# Designing a minibinder for UPF0102 protein HMPREF6485_0115

The target is HMPREF6485_0115, a UPF0102 protein from Bacteroidales. Its site spans a helix, a loop leading into a strand, an acidic loop and the C-terminal tail. The binder has 64 residues and meets this site with two helices. All structures and binding effects described here are computed predictions, not measurements.

Target sequence: MAEHNELGKWGEELAAKYLEQKGYVIRDRDWRQGKLDLDIVAVADDGETVVFVEVKARKTNAFGQPEQAVDAKKIKRLARAADSYVKSLGVSAPLRFDIVSIIGDQKEAQTIEHIVDAFNPMVIV

Starting binder: MTIEQLEKRIKRFEKWLEKNVEKYEEARAYAEGDDDYYIAVSLFEHQGDSYVKAKIELLEKLKQ

Backbone model:
Amino acid sequence: MAEHNELGKWGEELAAKYLEQKGYVIRDRDWRQGKLDLDIVAVADDGETVVFVEVKARKTNAFGQPEQAVDAKKIKRLARAADSYVKSLGVSAPLRFDIVSIIGDQKEAQTIEHIVDAFNPMVIV
Amino acid sequence: MTIEQLEKRIKRFEKWLEKNVEKYEEARAYAEGDDDYYIAVSLFEHQGDSYVKAKIELLEKLKQ
Repeated sequence: MAEHNELGKWGEELAAKYLEQKGYVIRDRDWRQGKLDLDIVAVADDGETVVFVEVKARKTNAFGQPEQAVDAKKIKRLARAADSYVKSLGVSAPLRFDIVSIIGDQKEAQTIEHIVDAFNPMVIV
Repeated sequence: MTIEQLEKRIKRFEKWLEKNVEKYEEARAYAEGDDDYYIAVSLFEHQGDSYVKAKIELLEKLKQ
């Protein structure tokens, strides 16, 4: 997935700061194992739930651009990455999958939407 | 964890379990032959283990 590095990196930094301001503790960023990756892994404000956060950043829409969603293929990859993370690091805490959607650019006020519990992994089958 | 936090987690899992148990049971039948089913089953069972631990902790706190 070749995207604009600057936009994606900006989005992840903004999402991490946003989550910290909400009381989350960031555990990992850009975690990778082979071809598997996770944007942000955080502990929720209950101090225990491990949250896998997918970050979606885009510039303000122009005419005719479709709204982007997390598709089924991406959800499958996220679930696989989460399973690998949990097993590799020995996580026994409850899990949650969130989306942080950011619309804007690096120079202007942005819209941040935090979708808590956006999907469960059973939807991949 | 406080009793309130445990109760909230338990209710969330019970709601999630109710919505997914039939699909989970079907998925177990295919998990050895298909990675997507394997991953779904693995993550569902992880959440089940967390639920059991939360129930035990709640019961222990209520005894005190």

Each step makes substitutions in the running best, which is initially the starting binder. Target residues are always marked as such; all others belong to the binder.

## The strand and the acidic loop

Q: Step 1 is M1G/Y24Q/Q47F. M1 grazes target E48, Y24 rests on target M122, and Q47 lies against target L95, hydrogen bonding to its backbone. How does binding change?

A: Predicted binding erodes sharply, and the starting binder stays. The variant cannot be placed reliably on the target. Phenylalanine cannot make the hydrogen bond of Q47, which may matter, but no single substitution can be blamed.

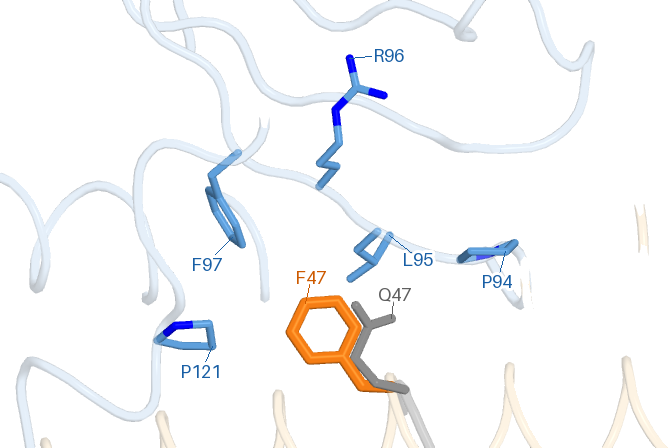
Q47F near target P94, L95, R96 and F97, with the old side chain gray, the new one orange and target residues blue. These views use one predicted model apiece and draw its polar contacts as dashes; the discussion ignores those that don't recur across predictions.

Q: Step 2 is R12D. R12 forms a salt bridge with target D117. What is the expected affinity change?

A: None to speak of, so R12 stays. D12 has no lasting contact with the target, while H46 picks up target V86. Since even a charge reversal is tolerated, the salt bridge probably contributes little.

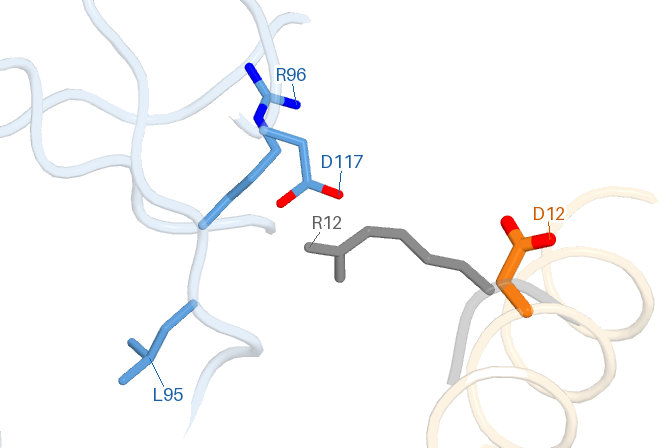
R12D beside target L95, R96 and D117.

Q: Step 3 is R9Q. R9 forms salt bridges with target D46 and E48 and leans on target P94. Does the variant lose affinity?

A: No, it is predicted to gain affinity, and it becomes the running best. Q9 hydrogen bonds to target T49, while M1 and Q5 settle against the acidic loop. Exposed salt bridges often yield little net energy, and the shorter, neutral glutamine may let the start of helix 1 fit more closely.

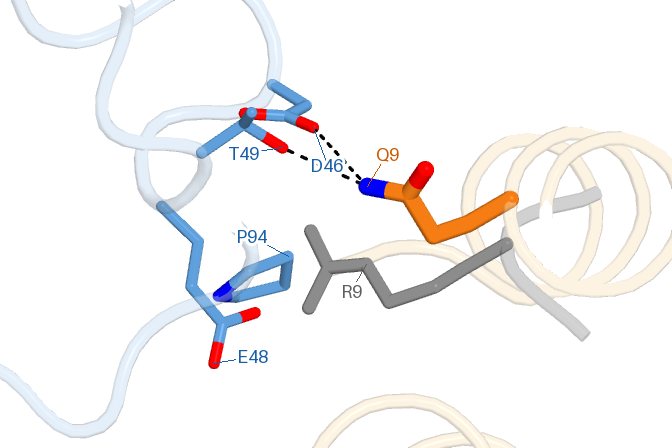
R9Q among target D46, E48, T49 and P94.

## Around the target's C-terminal tail

Q: Step 4 is K23Y/D36K/L43Y. K23 hydrogen bonds to the backbone of target M122 and V125, D36 forms a salt bridge with target K76, and L43 sits against target A79, D83 and P121. How does affinity change?

A: It is predicted to fall steeply, and the set is dropped. Y23 and K36 touch the tail but lose the hydrogen bonds and salt bridge. Y43 now contacts target L95, F97, P121 and M122. Lost polar pairing and added bulk at position 43 could both contribute.

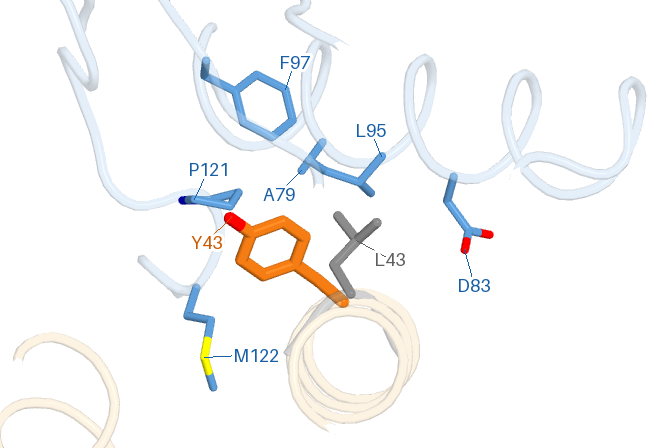
L43Y with target A79, D83, L95, F97, P121 and M122.

Q: Step 5 is Y24M. Y24 rests on target M122. Were the binder to carry this substitution, how would it fare relative to the running best?

A: Far worse, by prediction, so Y24 stays. M24 only brushes target M122 and V123, and the distant hydrogen bond from Q9 to target T49 disappears. The rigid ring may support the binder's shape or its seating in a way flexible methionine cannot.

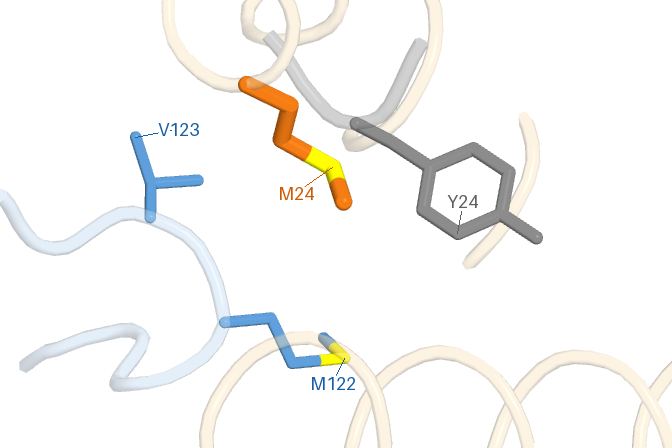
Y24M next to target M122 and V123.

Q: Step 6 is K23W/D35E/K53S. K23 hydrogen bonds to the tail's backbone, D35 pairs with target R80, and K53 skims target S92. Briefly, what happens to binding?

A: Modelled binding weakens, and the running best stands. E35 keeps the salt bridge and S53 makes no stable contact. W23 touches target M122 without the backbone hydrogen bonds, a plausible cost that this step does not isolate.

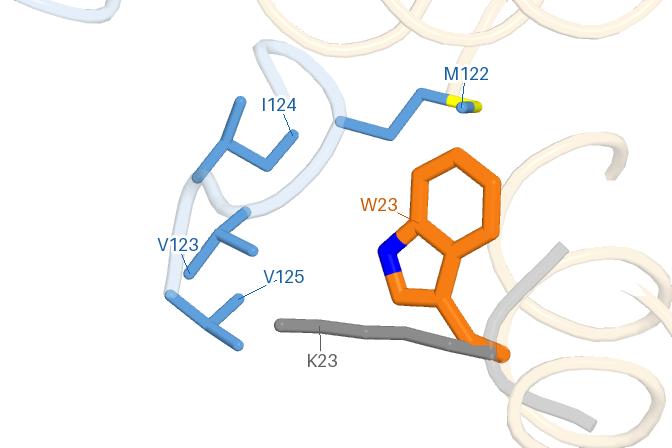
K23W alongside target M122, V123, I124 and V125.

Q: Step 7 is A27W/D36W/Q47V. A27 lightly touches target M122 and V125, D36 pairs with target K76, and Q47 hydrogen bonds to the backbone of target L95. What affinity change is expected?

A: A large decrease, so none is kept. W27 meets target M122, W36 meets target K76, P121 and I124, and V47 still touches target L95. However, the salt bridge and hydrogen bond are gone, and the binder shifts position. Added hydrophobic contact apparently fails to make up for these changes.

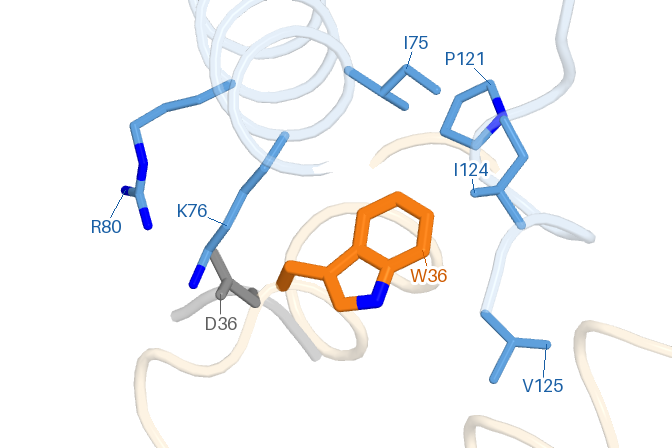
D36W near target K76, R80, P121 and I124.

Q: Step 8 is Y37W. Y37 lies against target V125. Does this variant lose affinity?

A: Yes, computed affinity drops, and Y37 stays. W37 touches the same target residue, so the contacts do not explain the loss.

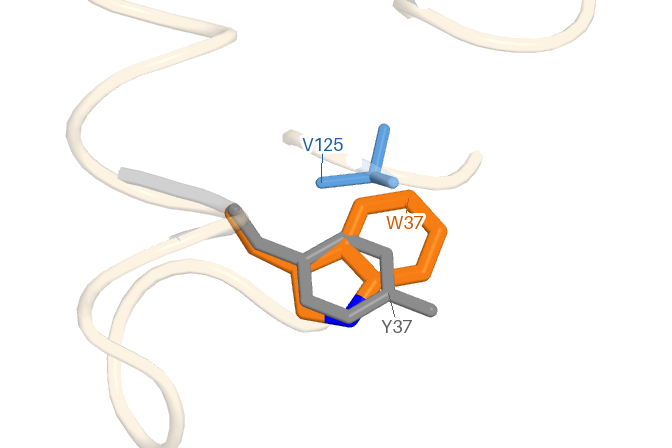
Y37W beside target V125.

Q: Step 9 is A40Y. A40 nestles against target M122, I124 and V125. How does the substitution change affinity?

A: It is expected to lower it, and A40 stays. Y40 keeps target M122 and I124 but loses target V125, while K23 lets go of target M122. The large ring probably takes up room that the tail otherwise occupies.

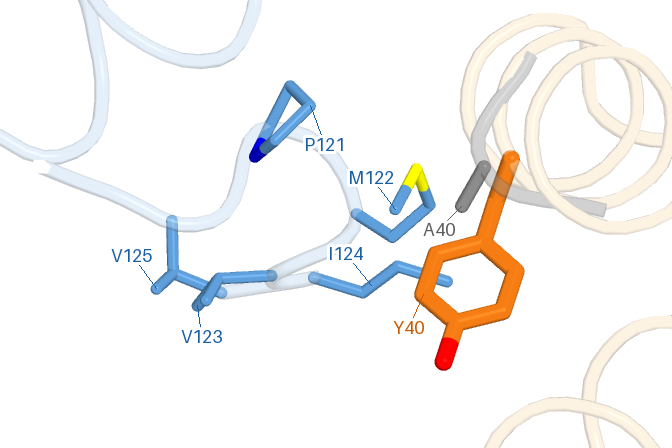
A40Y with target residues P121 through V125.

## From the acidic loop across to the tail

Q: Step 10 is Q5F/F13Y/N20Q. Q5 touches target D46, F13 touches target P94, and N20 touches target M122. How would this variant fare against the running best?

A: Much worse in the prediction, so it is set aside. F5 lies against target D46 and E48, and Y13 loses steady contact. Q20 hydrogen bonds to the backbone of target M122, while K23 ceases to. A nonpolar ring beside acidic groups, lost proline contact or competition for the tail could each be costly.

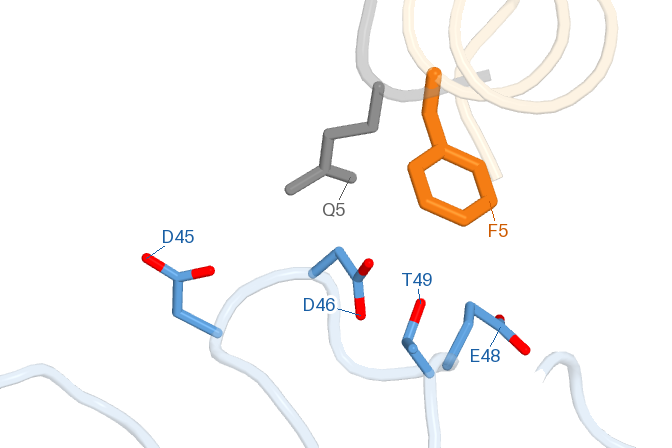
Q5F near target D45, D46, E48 and T49.

Q: Step 11 is M1W/A40S/Q47S. M1 contacts target D46 and E48, A40 sits against the tail, and Q47 hydrogen bonds to the backbone of target L95. In short, what happens to binding?

A: Predicted binding deteriorates greatly, and the running best is unchanged. No trustworthy bound arrangement emerges. Serine may be too polar at position 40 or too short at 47, but neither effect can be separated from that of M1W.

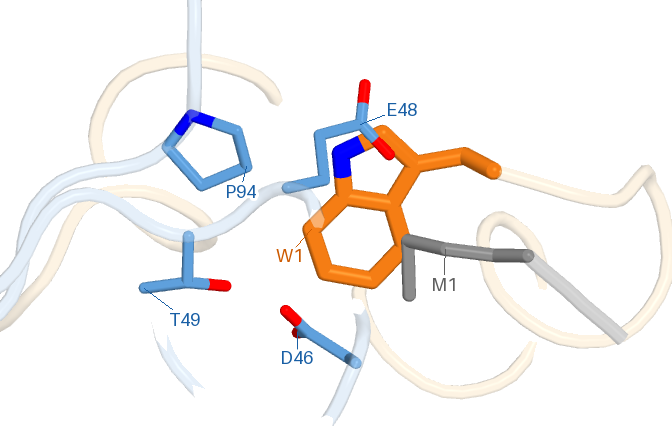
M1W, with the variant laid onto the earlier design's pose, near target D46, E48, T49 and P94.

Q: Step 12 is K23Q. K23 lies along target M122 and hydrogen bonds to the backbone of target M122 and V125. What is the expected affinity change?

A: A decrease, so K23 stays. Q23 still touches target M122 but lacks the hydrogen bonds, and Y24 loses its contact there. Lysine's reach and charged tip probably suit the tail's backbone carbonyls better than a shorter amide does.

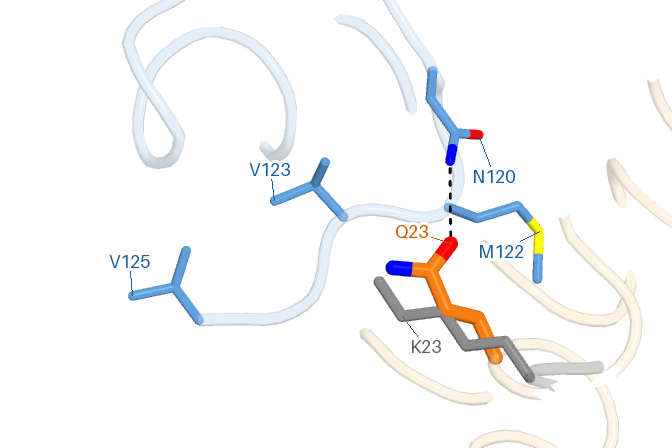
K23Q beside target N120, M122, V123 and V125.

## The target's helix and the neighbouring loops

Q: Step 13 is R12Y/W16N/I39W. R12 engages target L95, R96 and D117, W16 rests on target N120, and I39 spans target A79, R80, D83 and I124. Is affinity lost?

A: Yes, the predicted loss is large, and the set is dropped. Y12 hydrogen bonds to target D117, N16 finds no steady partner, and W39 keeps the helix contacts but loses target I124. N20, K23 and A40 also lose tail contacts, suggesting a looser hold on that segment.

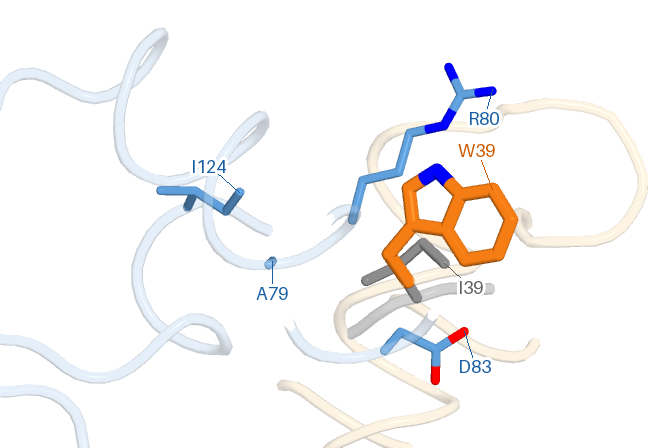
I39W with target A79, R80, D83 and I124.

Q: Step 14 is Q9H/Y37I/H46Y. Q9 hydrogen bonds to target T49, and Y37 touches target V125. H46 contacts target S92 and L95 and hydrogen bonds to the backbone of target A93. How does affinity respond?

A: Computed affinity falls sharply, so nothing carries forward. H9 rests on target P94, I37 loses contact, and Y46 adds contacts with target V86 and V91. Elsewhere, Y38 loses its hydrogen bond to target K87, and F13 leaves target P94. The losses may outweigh the gains, though the contacts single out no cause.

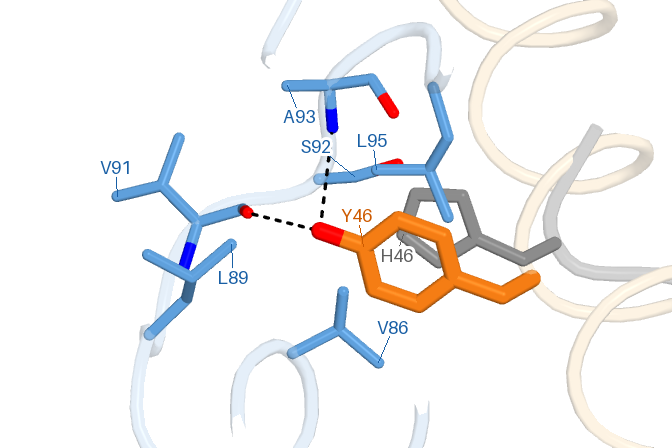
H46Y among target V86, V91, S92, A93 and L95.

Q: Step 15 is K23S. K23 hydrogen bonds to the backbone of target M122 and V125. With serine there, how would the binder compare with the running best?

A: It is predicted to fare worse, and K23 stays. S23 scarcely reaches target M122, and I39 and A40 each give up some contact with the tail. As with glutamine, the likely cost is the missing backbone hydrogen bonds.

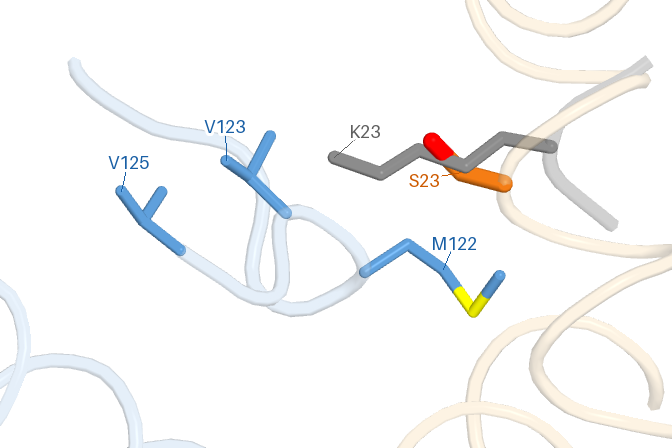
K23S near target M122, V123 and V125.

Q: Step 16 is F13L/I39T/S50M. F13 and S50 both touch target P94, and I39 spans target A79, R80, D83 and I124. How does binding change?

A: Predicted binding gets a large boost, and this variant becomes the running best. L13 keeps target P94, T39 keeps target A79 and R80, and M50 stretches across target S92, A93 and P94. W16, N20 and E26 gain tail contacts, while Q9 loses its hydrogen bond to target T49. Methionine may cover the loop more fully, and the smaller residues may let the helices settle, but the credit belongs to the set.

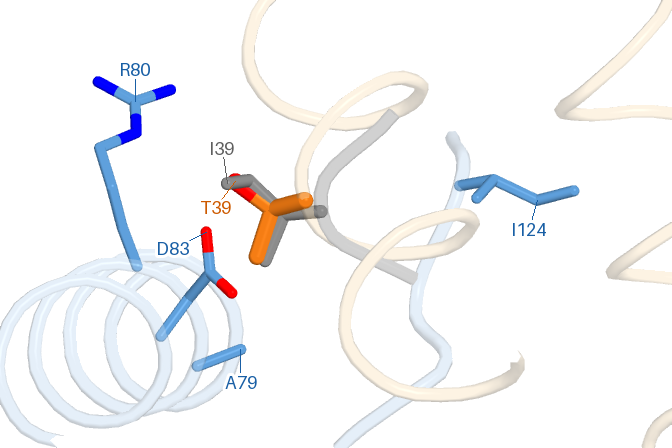
I39T with target A79, R80, D83 and I124.

Q: Step 17 is Y37A. In the running best, Y37 lies against target I124. What affinity change is expected?

A: Essentially none, so Y37 stays. A37 only grazes target I124, but A27 now contacts that residue. The ring seems dispensable in this design, perhaps because the tail can rest elsewhere.

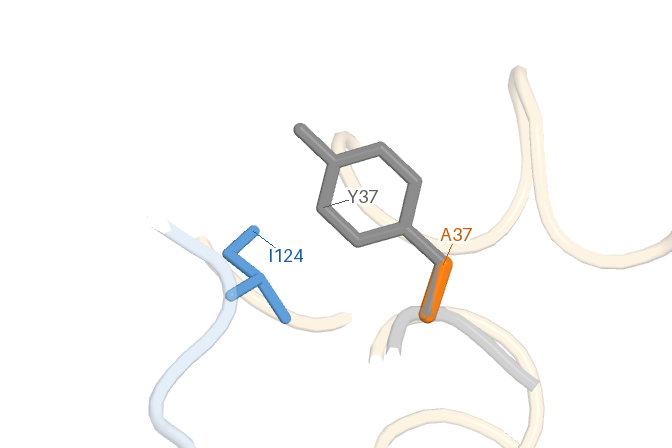
Y37A beside target I124.

## The whole interface

The overall best design comes from step 16 and carries R9Q/F13L/I39T/S50M. It is predicted to bind far better than the starting binder, and its interface is modelled with confidence.

Final binder: MTIEQLEKQIKRLEKWLEKNVEKYEEARAYAEGDDDYYTAVSLFEHQGDMYVKAKIELLEKLKQ

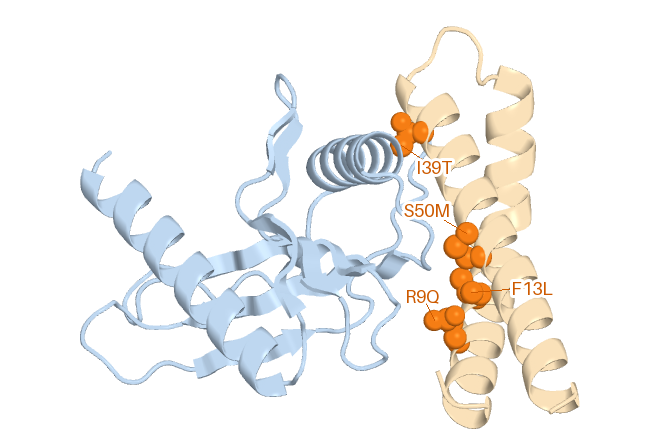
The final complex, with the target pale blue, the binder pale orange and side chains that differ from the start as orange spheres.

## What this target wants from a binder

At the target's tail, the predictions favor lysine at binder position 23 to hydrogen bond to the backbone, and a small alanine at 40 against target M122, which W16, N20 and F44 also contact. They strongly favor tyrosine over methionine at 24. Y24 is not among the final contacts, so its role may be structural.

Around target P94, the predictions favor glutamine over arginine at 9. They also favor nonpolar L13 and M50, tested only together with T39 on the target's helix. The best design retains L43 between that helix and the tail, backbone hydrogen bonds from H46 and Q47 to target A93 and L95, and the salt bridge from D36 to target K76. Every variant altering these residues is predicted to be far worse, though each carries other substitutions too. Y38 and S42 hydrogen bond to the target's helix but are untested.

The predictions argue against replacing K23, crowding position 40 or enlarging position 37 to tryptophan, whereas R12D and Y37A appear tolerated. Overall, they favor moderately sized side chains and preserved hydrogen bonds to the target's backbone over added aromatic bulk.